# A nanobody against a SnoaL-like domain protein

Target, a SnoaL-like domain-containing protein from Alphaproteobacteria: MSTATHDSAQVVRAFLAAMEARDLDAARAHLAEGFVMTFPGGVRMHTPEELVAWSRPRYRWVAKTHDGLDSTGATVWCFGTLRGEWPDGTPFAGIRFADRFEVRDGRIHRQDVWNDMGEHRARDAGA

Starting nanobody (VHH): EVQLVESGGGVVQPGGSLRLSCVASRITISNRDMAWYRQTPGNQRDWLATILSPGNIQYADSVKGRFTVSRDNAKNTVYLQMNSLRPEDTALYYCRDPLDNYWGQGTLVTVSS

Co-folded model of the target and the binder:
Amino acid sequence: MSTATHDSAQVVRAFLAAMEARDLDAARAHLAEGFVMTFPGGVRMHTPEELVAWSRPRYRWVAKTHDGLDSTGATVWCFGTLRGEWPDGTPFAGIRFADRFEVRDGRIHRQDVWNDMGEHRARDAGA
Amino acid sequence: EVQLVESGGGVVQPGGSLRLSCVASRITISNRDMAWYRQTPGNQRDWLATILSPGNIQYADSVKGRFTVSRDNAKNTVYLQMNSLRPEDTALYYCRDPLDNYWGQGTLVTVSS
Repeated sequence: MSTATHDSAQVVRAFLAAMEARDLDAARAHLAEGFVMTFPGGVRMHTPEELVAWSRPRYRWVAKTHDGLDSTGATVWCFGTLRGEWPDGTPFAGIRFADRFEVRDGRIHRQDVWNDMGEHRARDAGA
Repeated sequence: EVQLVESGGGVVQPGGSLRLSCVASRITISNRDMAWYRQTPGNQRDWLATILSPGNIQYADSVKGRFTVSRDNAKNTVYLQMNSLRPEDTALYYCRDPLDNYWGQGTLVTVSS
């Protein structure tokens, strides 16, 4: 039913907007007690601050370009591509991602992140 | 010790303009995301705008079109140009390095007739 889908999608959009703005307090307000994010390689983190710390040595900067957001009940999918610069300033783009969010009672309980960055980096190292 | 120091606040009439400055010391702003917030008494700080390290800028809907963020790397300074000011813009304005969680002391802006 579309009402529940809109509510979940709105929570995820607000979370993503806060993260893009680097407003980590506002982002955390959308997360449930016990929230977990799981990133490529099975890395588990529980707060936006942990994600920032995990990301700092990996990128000079990174940004998402969203191609779409689909939701079904409590599940919201976001997908698109990553772009940015490696720590040495070399640009990258076109790394595909998909994020799955689980939303309950107006709060995000899980975020699962997949991307093809590993394949992209292996291709660059092999070139 | 890292310091962010805001200045340029003052009293202005509705419809007026002010330019706030945030001078950073002991960090270099050129490769950092920098943000502006404001706070009214009894409320949480409200996010206004963020200038990201590659140069692109995000604005809150409440200030979009009226406020502009810029930076001058040579002066290690971030600016907030505020135009078409309204009484509801009266607040203490802060600059922030959100990723390392440094805050300035704030500068007061009062918009009244």

The site centers on target R22 and D23, a short loop between the helices that carry E20 and A21 on one side and D25 on the other. Binder D33 forms a salt bridge with target R22, while binder T50, L52, P98 and L99 gather around the same arginine. Framework residues Y37 and W47 meet target D23, with Y37 making a hydrogen bond. Farther out, CDR2 reaches target E20 and W61, and CDR3 reaches target D25, V52 and R56.

Structures and outcomes alike are computational: a prediction, not an assay, decides each comparison. Every variant is built on the baseline, the best design at that point. Mutations are always in the binder, and numbering runs sequentially along each chain rather than by an antibody scheme.

## CDR1 and CDR3 around the target loop

The N31D variant is predicted to perform far worse than the baseline, here the starting design. N31 in CDR1 has no consistent target contact, yet with aspartate there the nanobody cannot be placed reliably on the target. The mutation adds a negative charge with little change in shape, and the contacts do not explain its cost.

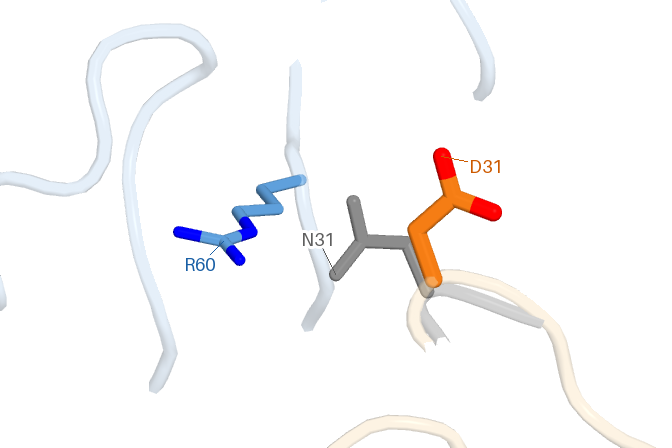
N31D overlaid on the baseline pose near target R60, with the old side chain in gray, the new one in orange and the target in blue. In every panel, a dashed line is a polar contact in that particular model; the discussion ignores those that don't recur across predictions.

Judged against the baseline, L99D confers greatly diminished predicted binding. L99 in CDR3 lies against target R22 and V52, and the variant has no dependable binding mode. An acid might seem a natural partner for arginine, but aspartate is short and costly to remove from water, so it probably makes a poor cover for the valine.

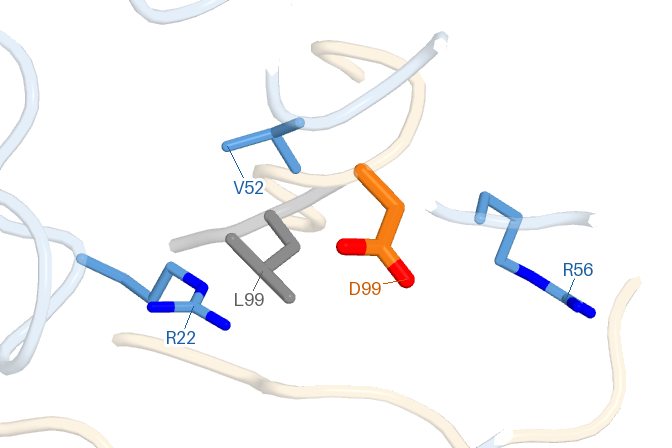
L99D with target R22, V52 and R56.

With R96F in place, modelled binding is much weaker than for the baseline. R96 in CDR3 forms a salt bridge with target D25, which phenylalanine cannot do, and the arrangement of the complex becomes uncertain. Either the missing charge or the rigid ring beside an acidic patch could be responsible.

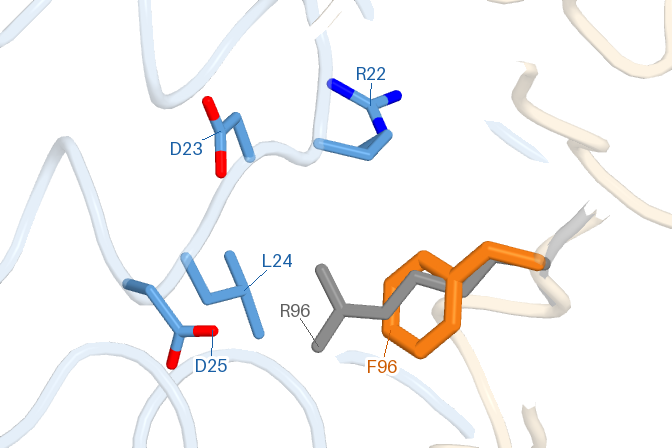
R96F overlaid on the baseline pose, with target R22, D23, L24 and D25.

## The surface around target E20, A21 and R22

The T50V variant is predicted to perform better than the baseline. T50 in CDR2 touches target A21 and R22 and hydrogen bonds to the A21 backbone. Valine keeps the packing and gives up the bond, while binder W47 gains its own hydrogen bond to that backbone. A nonpolar group of the same size may suit the alanine better. The bridge from binder R96 to target D25 drops out, suggesting that this pair alone does not explain R96F. T50V joins the baseline.

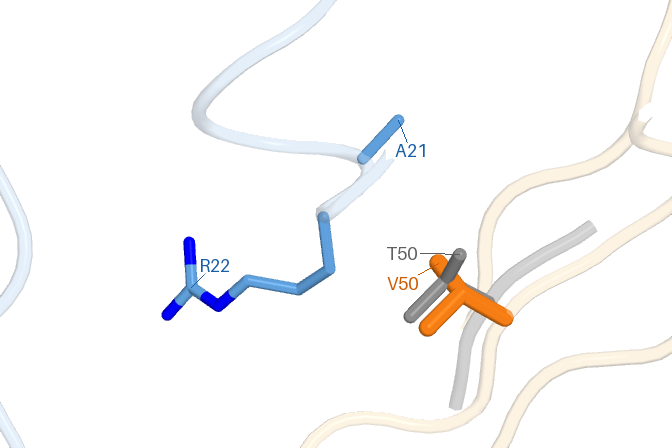
T50V beside target A21 and R22.

Relative to this new baseline, L99F confers sharply reduced predicted binding. Leucine's fit against target R22 and V52 gives way to a poorly defined complex. Phenylalanine preserves the hydrophobic character, so the likely difficulty is fitting a larger, flat ring where a branched side chain sits.

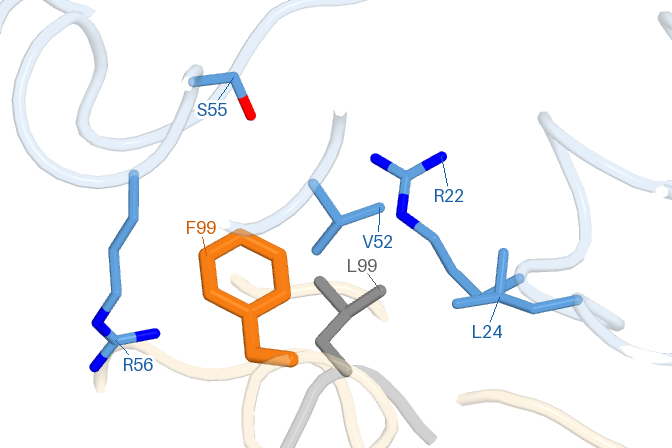
L99F among target R22, L24, V52, S55 and R56.

With Q58R in place, binding is expected to be far weaker than for the baseline. Q58 in CDR2 hydrogen bonds to target E20 and rests against both E20 and A21. Arginine could in principle pair with the glutamate, but no credible docked arrangement emerges. Its extra reach may be unsuited to a partner that is already within range of glutamine.

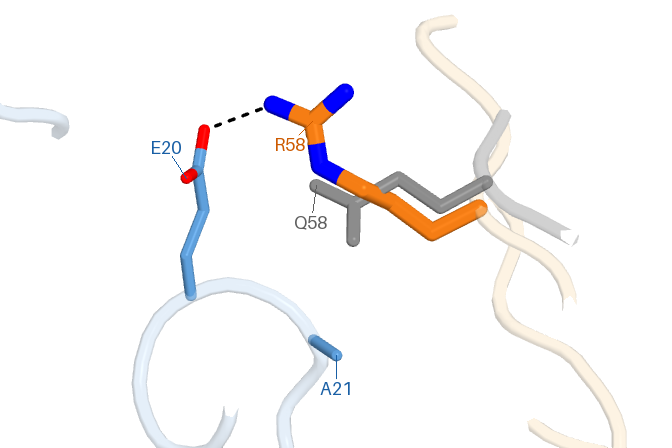
Q58R next to target E20 and A21.

The D33S variant performs far worse than the baseline in the prediction. D33 in CDR1 lies against target R22 and forms a salt bridge with it, whereas the serine variant finds no settled position. Serine is shorter and neutral, so it plausibly leaves the arginine surrounded by nonpolar binder residues without a countercharge.

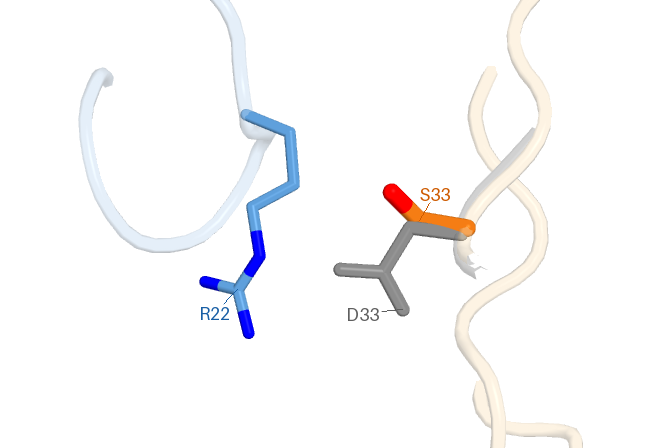
D33S overlaid on the baseline pose, with target R22.

## CDR2 and CDR3 along target R22, V52 and W61

Judged against the baseline, P54L confers a large loss of predicted binding. P54 in CDR2 sits against target W61, a strand residue, and with leucine the binding geometry is unresolved. Leucine has neither proline's backbone restraint nor a flat face to offer the tryptophan, so being hydrophobic appears to be insufficient here.

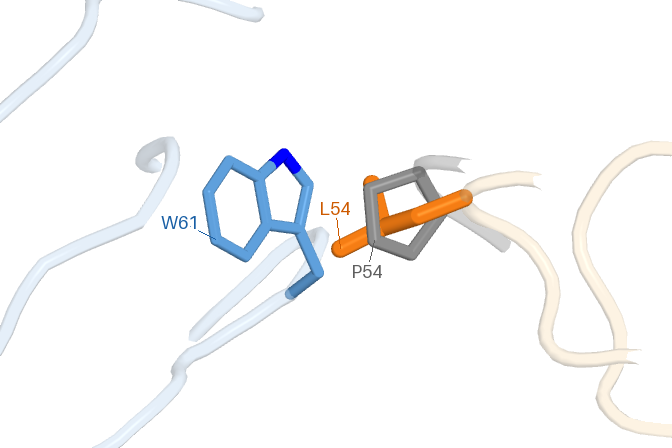
P54L beside target W61.

With L99T in place, computed binding is weaker than for the baseline. Leucine contacts target R22 and V52, while threonine keeps V52 and trades R22 for target R56. The hydrogen bond from binder Q58 to target E20 also disappears. The smaller, more polar residue seems to do only part of leucine's job, though it costs less than aspartate or phenylalanine.

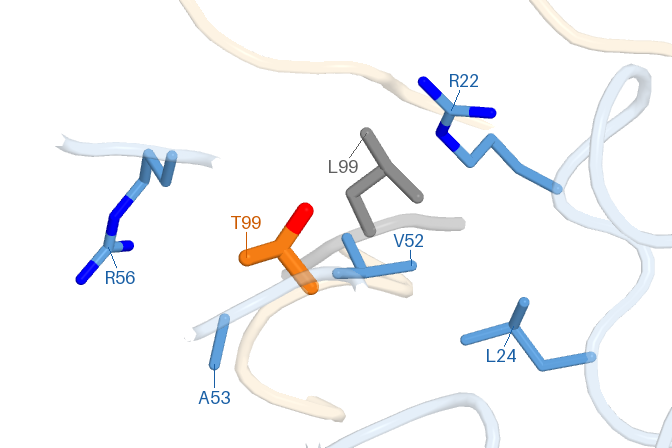
L99T among target R22, L24, V52, A53 and R56.

The L52P variant is predicted to perform far worse than the baseline. Binder L52 in CDR2 flanks target R22, and the proline variant has no trustworthy placement. Proline reaches less far, lacks a backbone NH and restricts the chain, so it may both uncover the arginine and distort the start of the loop.

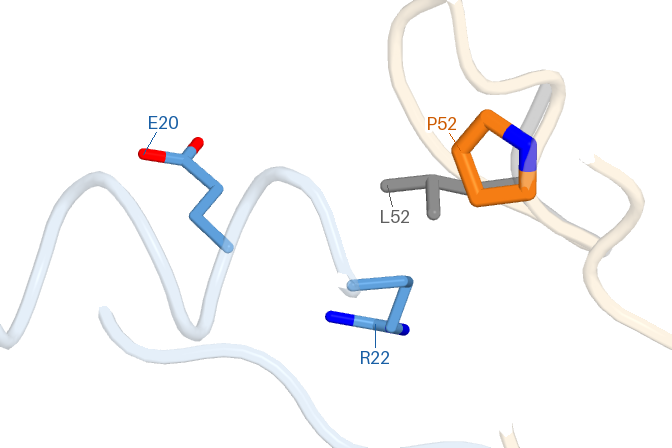
L52P with target E20 and R22.

Compared with the baseline, P54F confers greatly improved predicted binding. The partner is target W61 both before and after, so the gain probably comes from the quality of that contact. An aromatic ring offers the tryptophan a broad, flat surface that neither proline nor leucine can supply. The baseline now carries T50V/P54F.

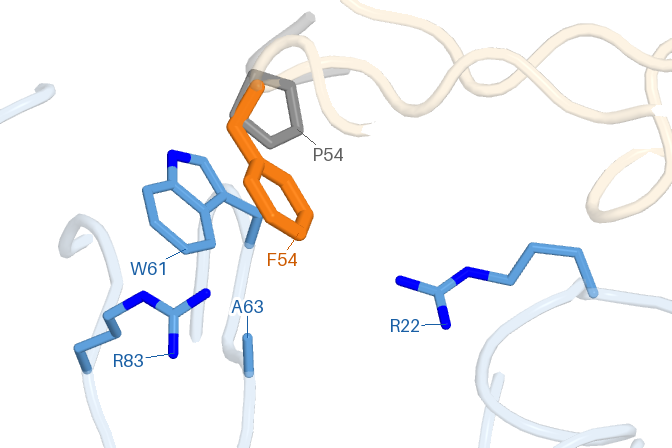
P54F with target R22, W61, A63 and R83.

With L99F placed on this updated baseline, predicted binding is again much weaker. Here L99 contacts target R22 and V52, and its backbone hydrogen bonds to target R56. The phenylalanine variant leaves the docking in doubt. The same result in both backgrounds points to a local limit on size or shape that the CDR2 gain cannot offset.

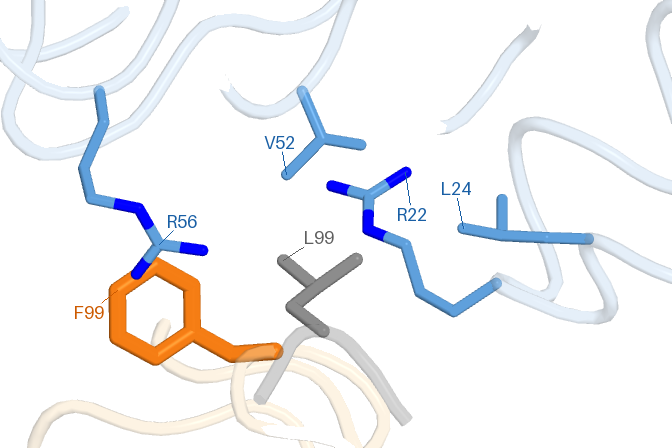
L99F overlaid on the baseline pose, with target R22, L24, V52 and R56.

## The target helix at E20 and the adjoining loop

The Q58N variant is computed to perform far worse than the baseline. By now Q58 only grazes target E20 and A21, yet shortening it by a methylene leaves no well-defined complex. The amide is retained, which suggests that reach or local loop structure matters, but such light contacts do not account for so large a loss.

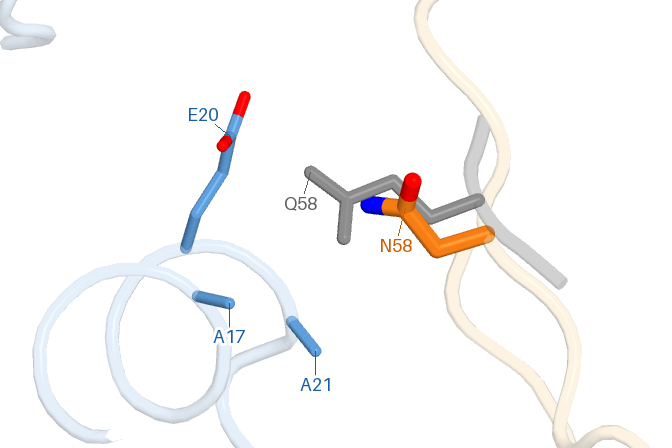
Q58N near target A17, E20 and A21.

Judged against the baseline, P98D confers much poorer predicted binding. P98 in CDR3 leans on target R22, and the aspartate variant cannot be positioned with any certainty. Proline provides a nonpolar ring and stiffens the loop, and a possible charge pair with the arginine apparently does not replace those features.

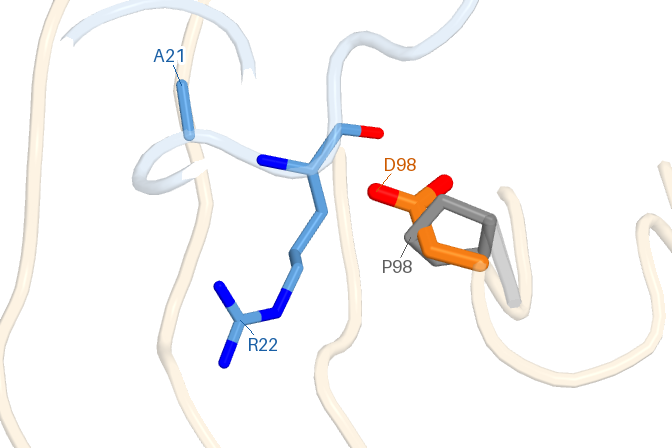
P98D overlaid on the baseline pose, with target A21 and R22.

With Q58W in place, modelled binding is far weaker than for the baseline. Tryptophan settles against target E20, where glutamine only brushes E20 and A21, but binder Y37 loses its hydrogen bond to target D23. The bulky ring may shift the neighboring framework, buying contact at the rim at the expense of a more central interaction.

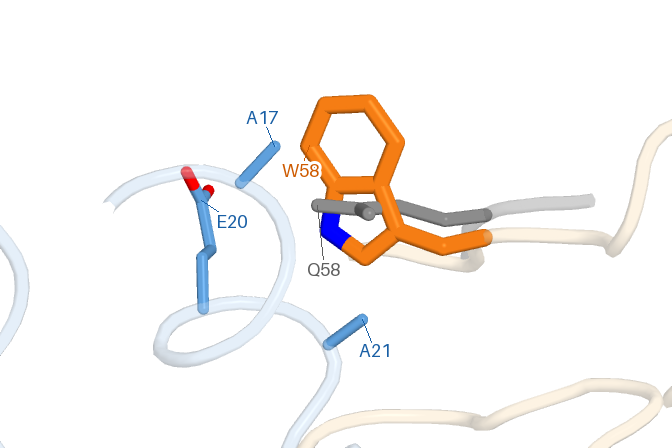
Q58W near target A17, E20 and A21.

## The target strands and the central loop

The N56E variant is predicted to perform better than the baseline. Binder N56 in CDR2 has no lasting target contact, whereas glutamate forms a salt bridge with target R83 on a strand. Its added length and negative charge likely recruit a new partner without sacrificing an existing one. The baseline becomes T50V/P54F/N56E.

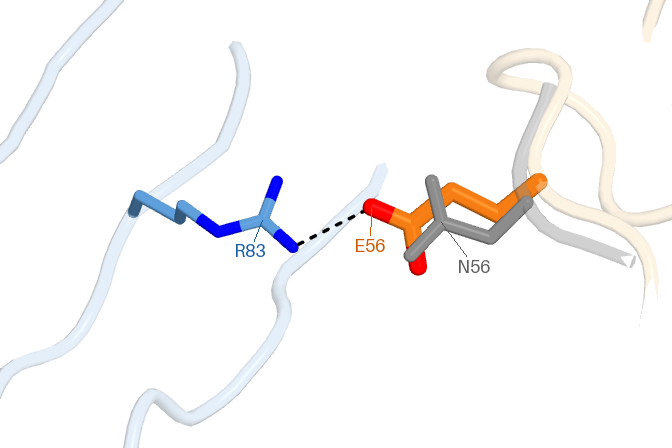
N56E with target R83.

Against that baseline, V50W confers greatly diminished predicted binding. V50 fits against target A21 and R22, and with tryptophan no reliable complex is found. Threonine and valine are both small and both accommodated, so the indole probably needs more room than the middle of this interface allows.

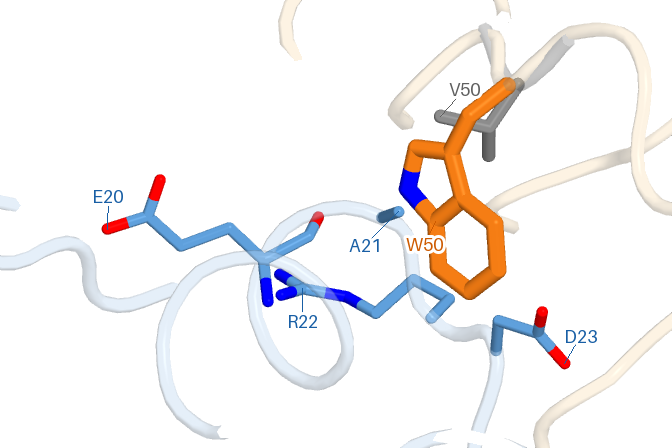
V50W overlaid on the baseline pose, with target E20, A21, R22 and D23.

With the reversion F54P in place, binding is expected to be weaker than for the baseline. In this background F54 contacts target A63 as well as W61, while proline reaches only W61. This supports the idea that the aromatic ring covers more of the strand surface, and indicates that it still contributes with binder E56 present.

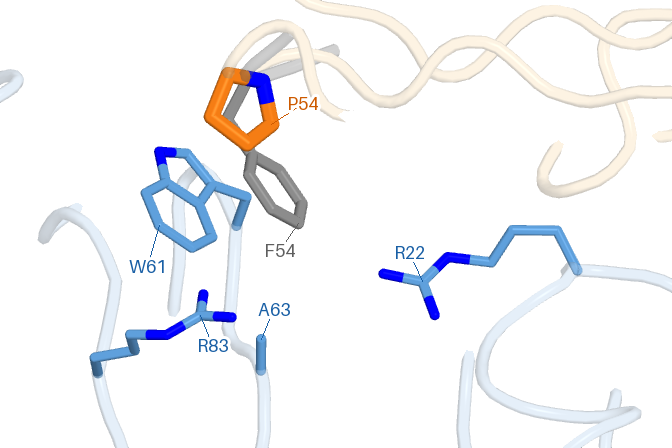
F54P with target R22, W61, A63 and R83.

The P98E variant is predicted to perform far worse than the baseline. Proline's contact with target R22 again gives way to an undetermined binding mode. Glutamate reaches farther than aspartate yet also brings a large loss, so the likelier problem is removing the ring or adding charge, rather than the length of the acid.

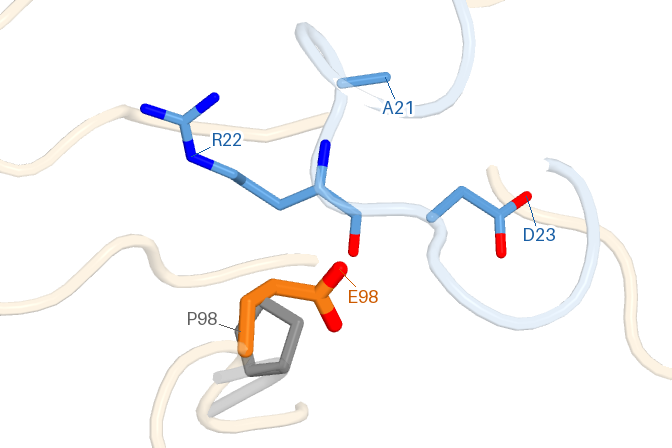
P98E overlaid on the baseline pose, with target A21, R22 and D23.

## The whole interface

The best design is T50V/P54F/N56E, with all its mutations in CDR2. It is predicted to bind far better than the starting nanobody, and its interface is modelled with confidence.

Final sequence: EVQLVESGGGVVQPGGSLRLSCVASRITISNRDMAWYRQTPGNQRDWLAVILSFGEIQYADSVKGRFTVSRDNAKNTVYLQMNSLRPEDTALYYCRDPLDNYWGQGTLVTVSS

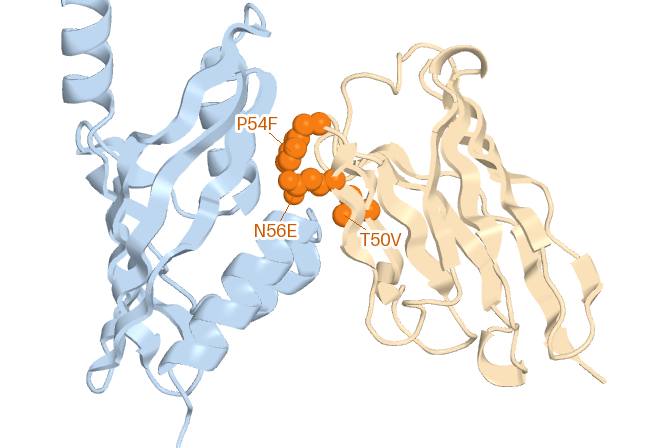
The final complex, with the target in pale blue, the binder in pale orange and the side chains changed by T50V/P54F/N56E as orange spheres.

The predictions favor a binder that gives target R22 an acidic partner at D33 and a close-fitting nonpolar surround at V50, L52, P98 and L99. Among the residues tried, position 50 does best with a small hydrophobic side chain, 52 and 99 with leucine, and 98 with proline. Toward the strands, they favor an aromatic ring at binder position 54 over target W61 and A63, and glutamate at binder position 56 facing target R83.

Polar contacts complete the modelled interface. Binder Y37 hydrogen bonds to target D23, and binder W47 to the backbone of target A21, while binder R96 and D100 form salt bridges with target D25 and R56, respectively. Y37, W47 and D100 are never mutated, so the case for keeping them rests on their contacts alone. Binder Q58 is best left as glutamine despite its marginal contact, since shorter, bulkier and positively charged replacements all fare far worse.

The predictions disfavor acids at binder positions 31, 98 and 99, aromatic rings at 50, 96 and 99, proline at 52, leucine at 54 and loss of the charge at 33. A nearby opposite charge is not enough to justify a mutation: the added charge that helps here replaces a residue with no steady contact and reaches a new partner, leaving the packing around target R22 intact.